The target is a MafI family immunity protein from Pseudomonadota: MDIKTKISRFGEGLKGRLEPSIIDYDLEYIGNNEIVLAFEMLCDHIANYNVKLRQDEYNQIICIVNELKLDLNERYQYINPERNP

The starting binder is a 125-residue nanobody: DVQLVESGGGLVQPGGSLRLSCAASGFTDSRYASGWFRQAPGKEREFIGAIYGISGRTYYADSEQGRFTISRDNSKNTLYLQMNSLRPEDTAVYYCAKRRLFGMPLSRPEFYDYWGQGTLVTVSS

The predicted pose of the binder on its target:
Amino acid sequence: MDIKTKISRFGEGLKGRLEPSIIDYDLEYIGNNEIVLAFEMLCDHIANYNVKLRQDEYNQIICIVNELKLDLNERYQYINPERNP
Amino acid sequence: DVQLVESGGGLVQPGGSLRLSCAASGFTDSRYASGWFRQAPGKEREFIGAIYGISGRTYYADSEQGRFTISRDNSKNTLYLQMNSLRPEDTAVYYCAKRRLFGMPLSRPEFYDYWGQGTLVTVSS
């Protein structure tokens, strides 16, 4: 499964916990060849709206971070369900 | 070089209105969120609200909903804070700030990389 599909499916799974129009806006950046931006905006909206992720969803974020070769320092700690139950 | 310069502060009577401006320069793309904060004497810096650079979506602290409005003019690289129904407790130094989009809360000042020098707003009879 390519990275665009992984991010799209992850975003779609948040509908019901985050306003669908926000998710749809973020995912449109994939079509503009702005894959990293789409993912970063999704993560920002998860943090800003206090979306409670399941552990498997957070694991998907970590996999996407690694696949995109992004730095995993403190960047994603605020959406980790073990840190923000 | 990035720079943020606030302006528009001053003395205003209770119940009055004021529009603050934040001129931005040196930013190379629109992947920043911009925030307004204020700091009253003896208090910690308080989040007012923020706007995403690409989407234009706005977020406000609960205590400021309904009185303050964030807007922008991309052609002038300027961020605005419209403040209505001002009260003496709104007296503070008002700051604009910018941060990159990362999966971190917009309300935390430590996550903002760039700050203006501030503009003083005094609400008094």

The site is mostly helical. Target Y25, D26 and Y29 form one patch, which faces the nanobody's CDR2 loop. CDR3 gathers around acidic target D44 and reaches target N48, R75 and Y78. Residues are numbered sequentially along each chain, not by an antibody scheme. All structures and binding effects here are computed estimates, and only experiments could confirm them.

## Trial 1: L106Q

Problem: What happens when L106Q puts a polar amide into CDR3?

Solution: Computed binding goes down. Binder L106 rests against target N48, while the glutamine version cannot be placed reliably. The position may need leucine's nonpolar surface.

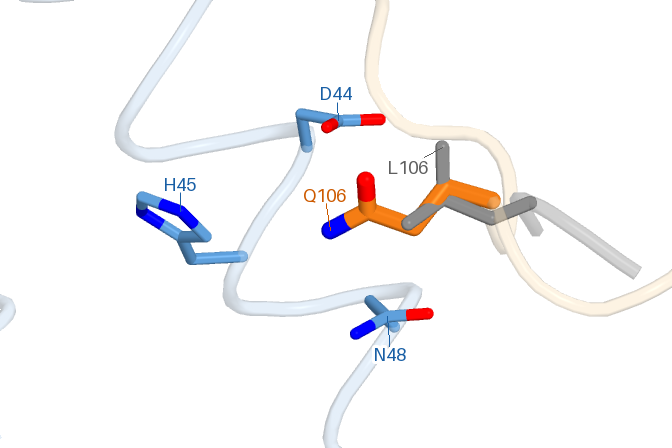
L106Q near target D44, H45 and N48, with the old side chain gray, the new one orange and target residues blue. Here and below, any dashes link polar atoms that lie close in one sampled model; the text counts only contacts that most of the models share.

## Trial 2: S55N

Problem: How does S55N, a slightly larger polar residue in CDR2, fare?

Solution: It scores about level with the starting design, which remains the current lead. Serine and asparagine both lie against target Y25, so the amide adds no new contact.

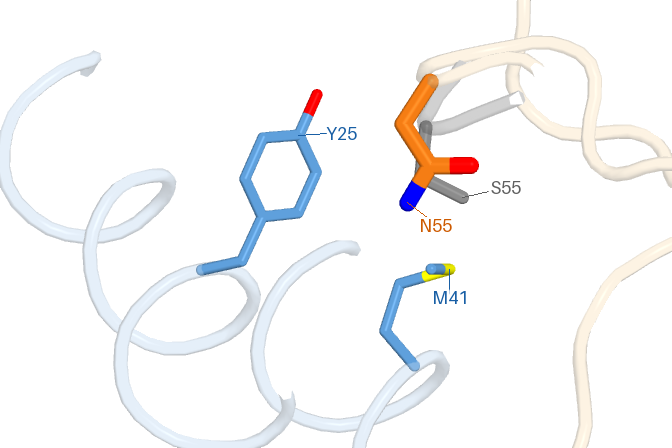
S55N beside target Y25 and M41.

## Trial 3: S30D/S55D

Problem: What does S30D/S55D do by adding negative charges to CDR1 and CDR2?

Solution: The pair is predicted to boost binding greatly and becomes the current lead. Binder D55 keeps the contact with target Y25 and gains a hydrogen bond to target Y29, whose hydroxyl is a natural partner for a carboxylate. Nearby, binder R57 gains a salt bridge to target D26. Position 30 has no lasting target contact in either form, so D55 looks the likelier cause, though this trial cannot separate them.

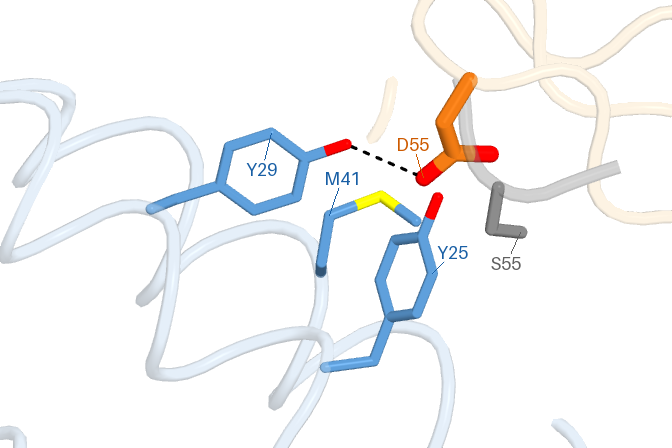
S55D with target Y25, Y29 and M41.

## Trial 4: L106R

Problem: How does a positive charge in CDR3, from L106R, affect binding?

Solution: The variant scores far below the current lead. Binder L106 touches target N48 and hydrogen-bonds to it through the backbone, whereas arginine yields no dependable structure. As with glutamine, a polar side chain seems a poor substitute here.

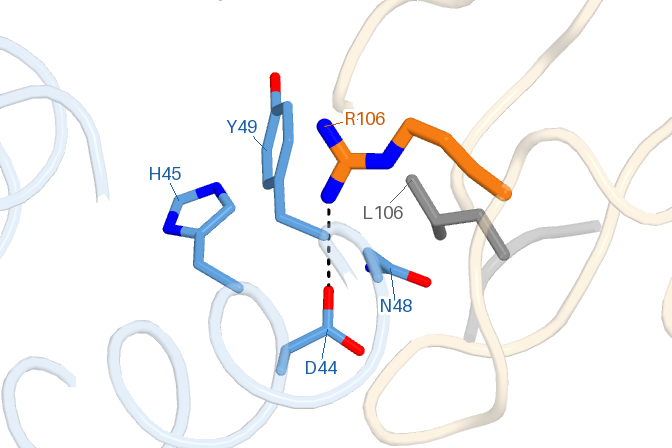
L106R near target D44, H45, N48 and Y49.

## Trial 5: D55G

Problem: What if D55G removes a CDR2 side chain altogether?

Solution: The mutation is predicted to weaken binding. Glycine's backbone hydrogen-bonds to target Y25 and Y29, but the aspartate's packing is gone, as is the salt bridge from binder R57 to target D26. This suggests that D55 also helps position its neighbor.

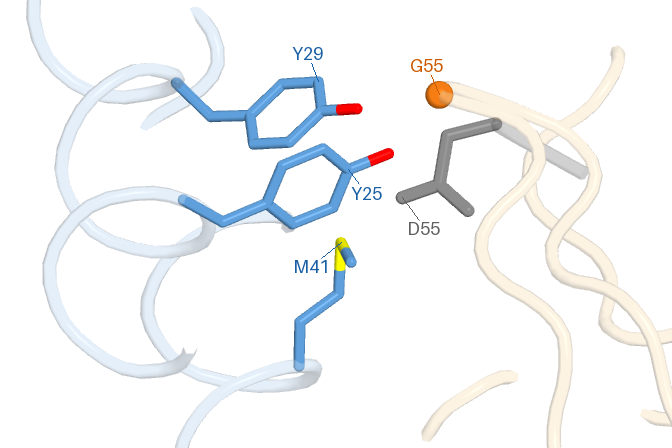
D55G beside target Y25, Y29 and M41.

## Trial 6: R57N

Problem: Where does R57N, a shorter, neutral residue in CDR2, leave the design?

Solution: It scores below the current lead. Binder R57 lies along target Y25 and pairs with D26, while asparagine only grazes target I22 and H45. Binder D55 also loses its bond to target Y29 and sits near the negative target D26. Arginine probably helps those two acids coexist.

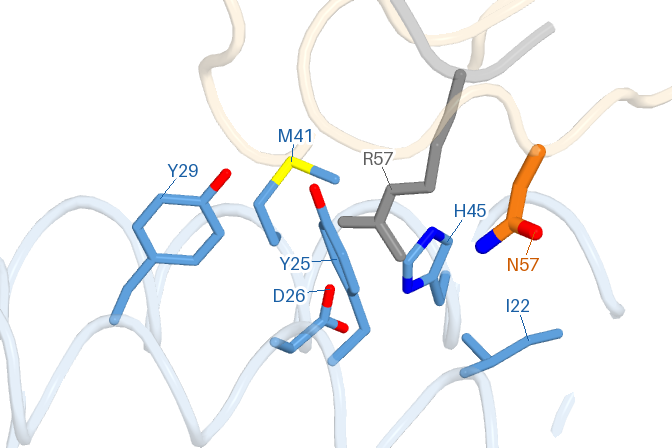
R57N among target I22, Y25, D26, Y29 and H45.

## Trial 7: R99Y

Problem: What follows when R99Y trades a CDR3 charge for an aromatic ring?

Solution: Computed binding goes down sharply. Binder R99 forms a salt bridge with target D44, which neutral tyrosine cannot do. The variant's placement is too uncertain to describe, but losing that charge pair is a plausible cause.

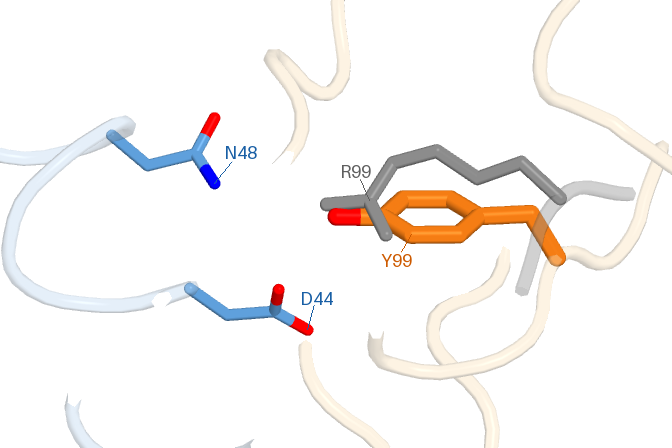
R99Y near target D44 and N48.

## Trial 8: F102Q

Problem: How does CDR3 respond when F102Q replaces a ring with an amide?

Solution: The change is predicted to diminish binding. Glutamine keeps the backbone hydrogen bond to target D44 and the contact with R75, and adds a backbone-to-backbone bond with target Y76. In CDR2, binder Y59 trades packing against target N48 for a bond to H45, while binder D55 and R57 lose their links to target Y29 and D26. Those distant losses may outweigh the local gain.

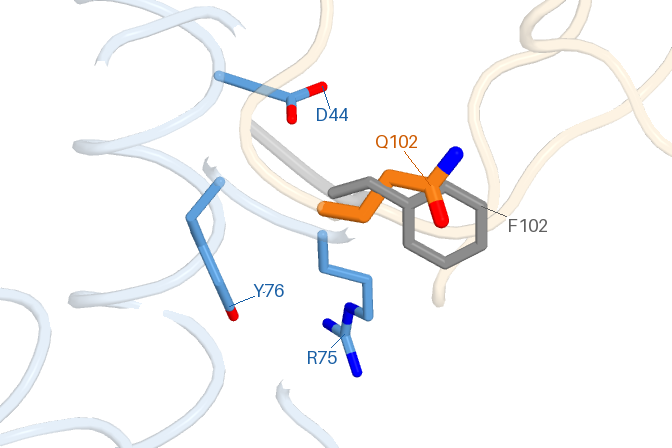
F102Q with target D44, R75 and Y76.

## Trial 9: S34M

Problem: What comes of S34M, a longer, greasier side chain in CDR1?

Solution: Computed binding goes up, and M34 joins D30 and D55 in the current lead. Neither serine nor methionine holds a contact with the target, so the interface does not explain the gain. Better packing within the nanobody is one possibility.

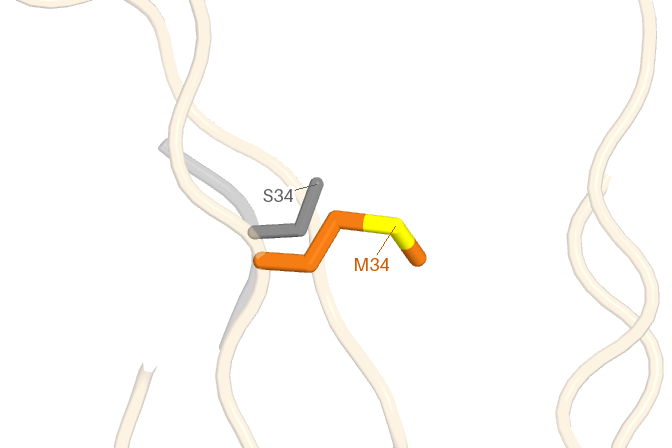
S34M, with no target residue close enough to draw.

## Trial 10: D55N/R57F

Problem: What happens when D55N/R57F neutralizes two CDR2 charges together?

Solution: The pair is predicted to weaken binding. Binder N55 still touches target Y25 but lacks the bond to Y29. Binder F57 settles against target I22, giving up Y25 and the D26 salt bridge. Nonpolar contact apparently fails to repay the lost polar links.

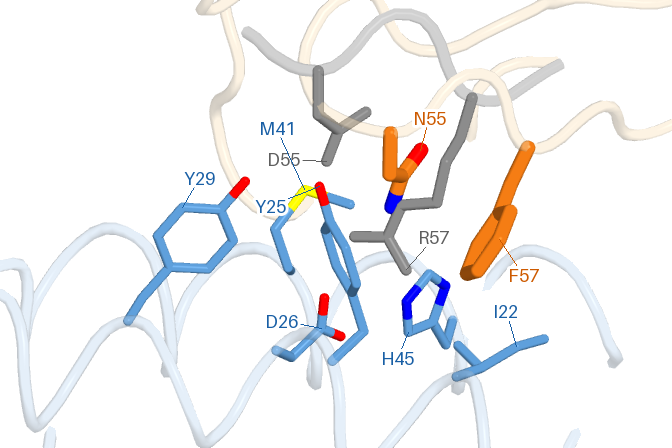
D55N/R57F among target I22, Y25, D26 and Y29.

## Trial 11: R99N

Problem: How does R99N, a small amide in CDR3, compare?

Solution: It scores below the current lead. The salt bridge to target D44 disappears, and asparagine finds no stable partner. Binder I54 and L101 lose their packing against target Y29 and M41 respectively, while binder F102 moves onto M41 and holds target R75 by a backbone bond instead. Two very different neutral replacements point to the charge at 99 mattering.

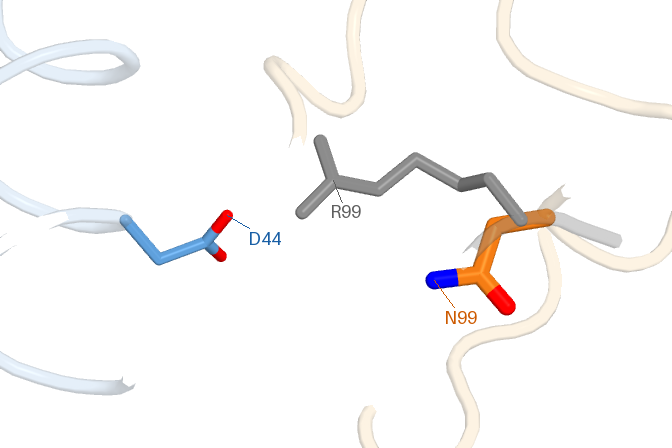
R99N beside target D44.

## Trial 12: R57F/L101V

Problem: What does R57F/L101V do, with a ring in CDR2 and a shorter branch in CDR3?

Solution: Computed binding goes down steeply. Binder F57 again exchanges target Y25 and D26 for I22. Valine loses leucine's contact with target M41 and merely brushes R75, while binder Y59 gives up its bond to the target N48 backbone and engages H45. Either mutation, or both, could be responsible.

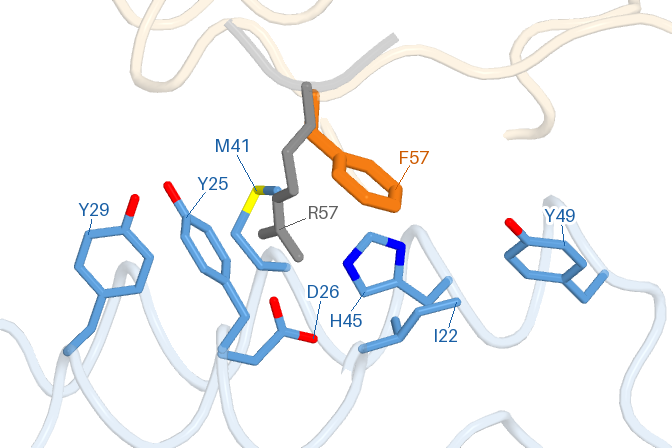
R57F with target I22, Y25, D26 and H45.

## Trial 13: F102R/P105W

Problem: How does CDR3 take F102R/P105W, which adds charge and bulk?

Solution: This variant scores far below the current lead. Before the change, binder F102 contacts target D44 and R75, and binder P105 nestles against target A47 and Y78. Afterward, no trustworthy arrangement emerges. Repulsion from target R75, crowding and loss of proline's rigidity are all possible causes.

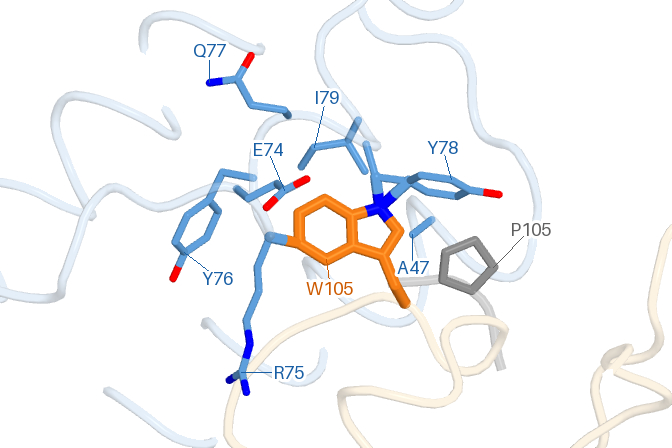
P105W near target A47, R75, Y76 and Y78.

## Trial 14: L101Y/M104F

Problem: What is the effect of two more CDR3 rings, from L101Y/M104F?

Solution: They are predicted to diminish binding greatly. Binder M104 only skims target D44, A47 and N48, whereas phenylalanine presses against target C43, D44, R75 and Y76. Binder R108 also gains a bond to target Y78. However, binder Y101 loses leucine's hold on target M41, and binder F102 shifts its packing from target R75 to L37. The added contacts may come at the cost of loop fit.

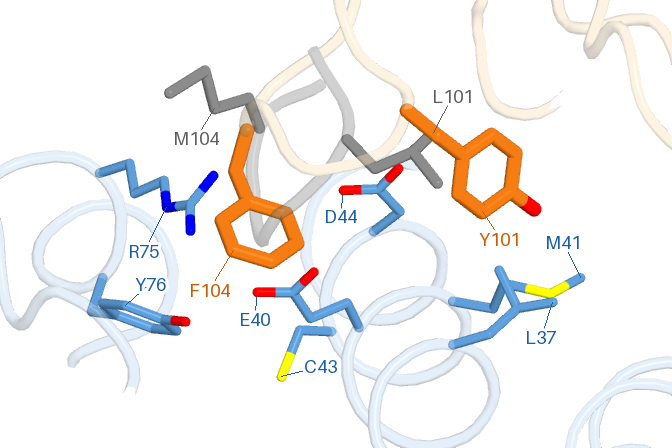
L101Y/M104F among target M41, C43, D44, R75 and Y76.

## Trial 15: L101G/M104R

Problem: What if L101G/M104R strips one CDR3 side chain and charges another?

Solution: Computed binding goes down. Binder R104 makes a backbone hydrogen bond to target D44, but no salt bridge. Glycine gives up leucine's contact with target M41, and binder F102 moves from target R75 to L37 and M41. Every replacement of L101 loses its M41 contact, though each comes with a second mutation.

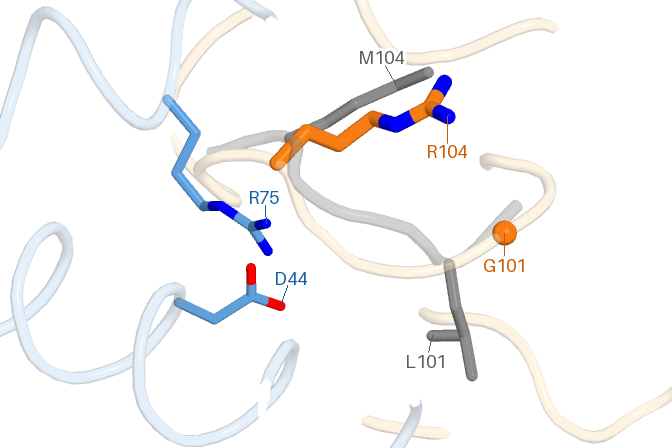
L101G/M104R near target D44 and R75, with the old binder laid onto the new pose.

## Trial 16: F102I/P105S

Problem: How does F102I/P105S fare, removing two rings from CDR3?

Solution: The pair is predicted to weaken binding. Binder I102 still touches target R75 but loses the backbone bond to D44. Serine makes only glancing contact with target A47 and N48, where proline sits against A47 and Y78. Reduced packing and a looser loop could both contribute.

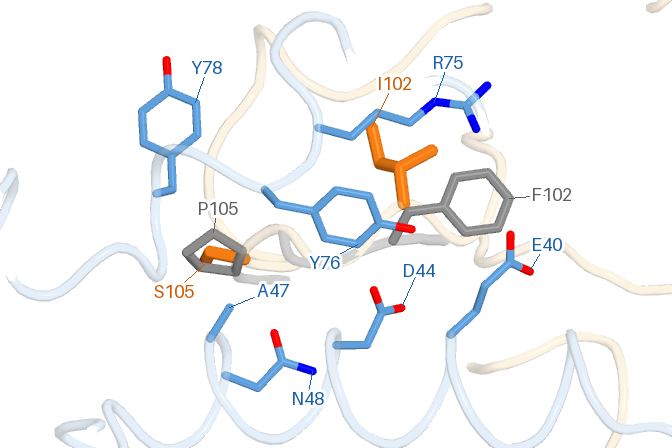
F102I/P105S with target D44, A47, N48, R75 and Y78.

## Trial 17: I54L/R100D

Problem: What results from I54L/R100D, which reshapes a CDR2 side chain and reverses a CDR3 charge?

Solution: The design scores far below the current lead. Binder L54 keeps isoleucine's contact with target L37 but loses Y29. Binder R100 sits near the similarly positive target R75, so an acid might seem attractive, yet D100 forms no lasting target contact. These modest changes do not fully explain so large a drop.

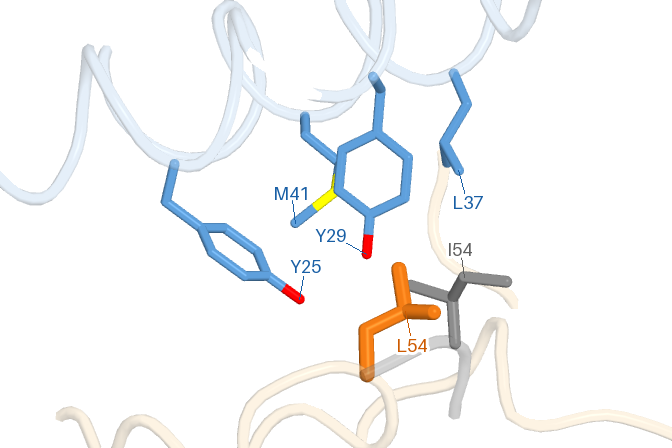
I54L beside target Y25, Y29, L37 and M41.

## Trial 18: G53I

Problem: What happens when G53I gives a flexible CDR2 position a branched side chain?

Solution: The mutation is predicted to strengthen binding and enters the current lead. Neither residue steadily touches the target, so direct contacts offer no explanation. Isoleucine may restrict the loop to a useful shape.

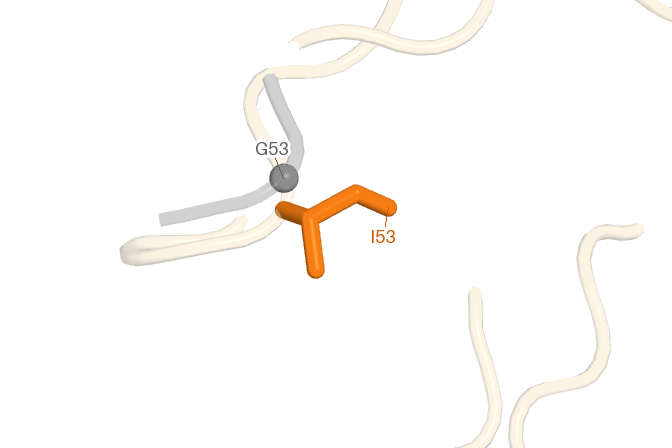
G53I, with no target residue near enough to show.

## The resulting design

The best design overall carries S30D/S34M/G53I/S55D: DVQLVESGGGLVQPGGSLRLSCAASGFTDDRYAMGWFRQAPGKEREFIGAIYIIDGRTYYADSEQGRFTISRDNSKNTLYLQMNSLRPEDTAVYYCAKRRLFGMPLSRPEFYDYWGQGTLVTVSS

It scores far above the starting nanobody, and its interface is predicted with moderate confidence.

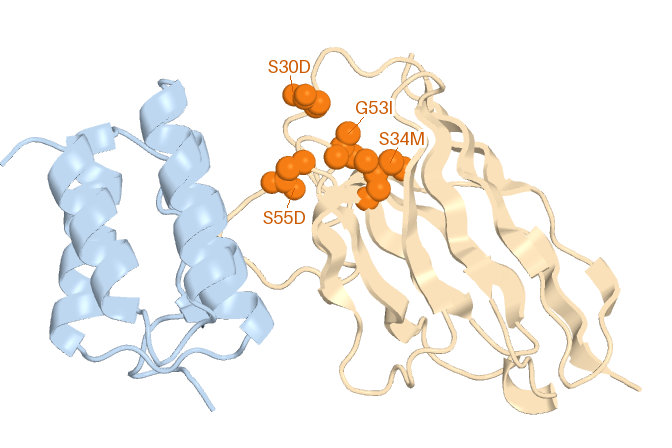
The final complex, with the target pale blue, the binder pale orange and side chains that differ from the start as orange spheres.

## What this target wants

At the patch facing CDR2, the predictions favor an acid and a base together: binder D55 hydrogen-bonded to target Y29, and binder R57 paired with target D26, both resting against target Y25. Binder Y52 and Y59 add aromatic packing and hydrogen bonds around target D44 and N48, and binder R31 pairs with target E34, though no trial varies these three.

In CDR3, the predictions favor a positive R99 facing target D44, which also takes a backbone bond from binder G103. Compact P105 suits target A47 and Y78, although it is only changed in paired mutations, and nonpolar L106 suits target N48. Phenylalanine is preferred at binder position 102, even though it is not among the final design's main contacts. Away from direct contact, larger nonpolar residues are favored at binder positions 34 and 53.

The predictions argue against neutralizing binder R57 or R99, putting polar side chains at 106, or remodeling positions 101 to 105 in the ways tried here. A new contact is worth judging alongside whatever the rest of the interface gives up to make it.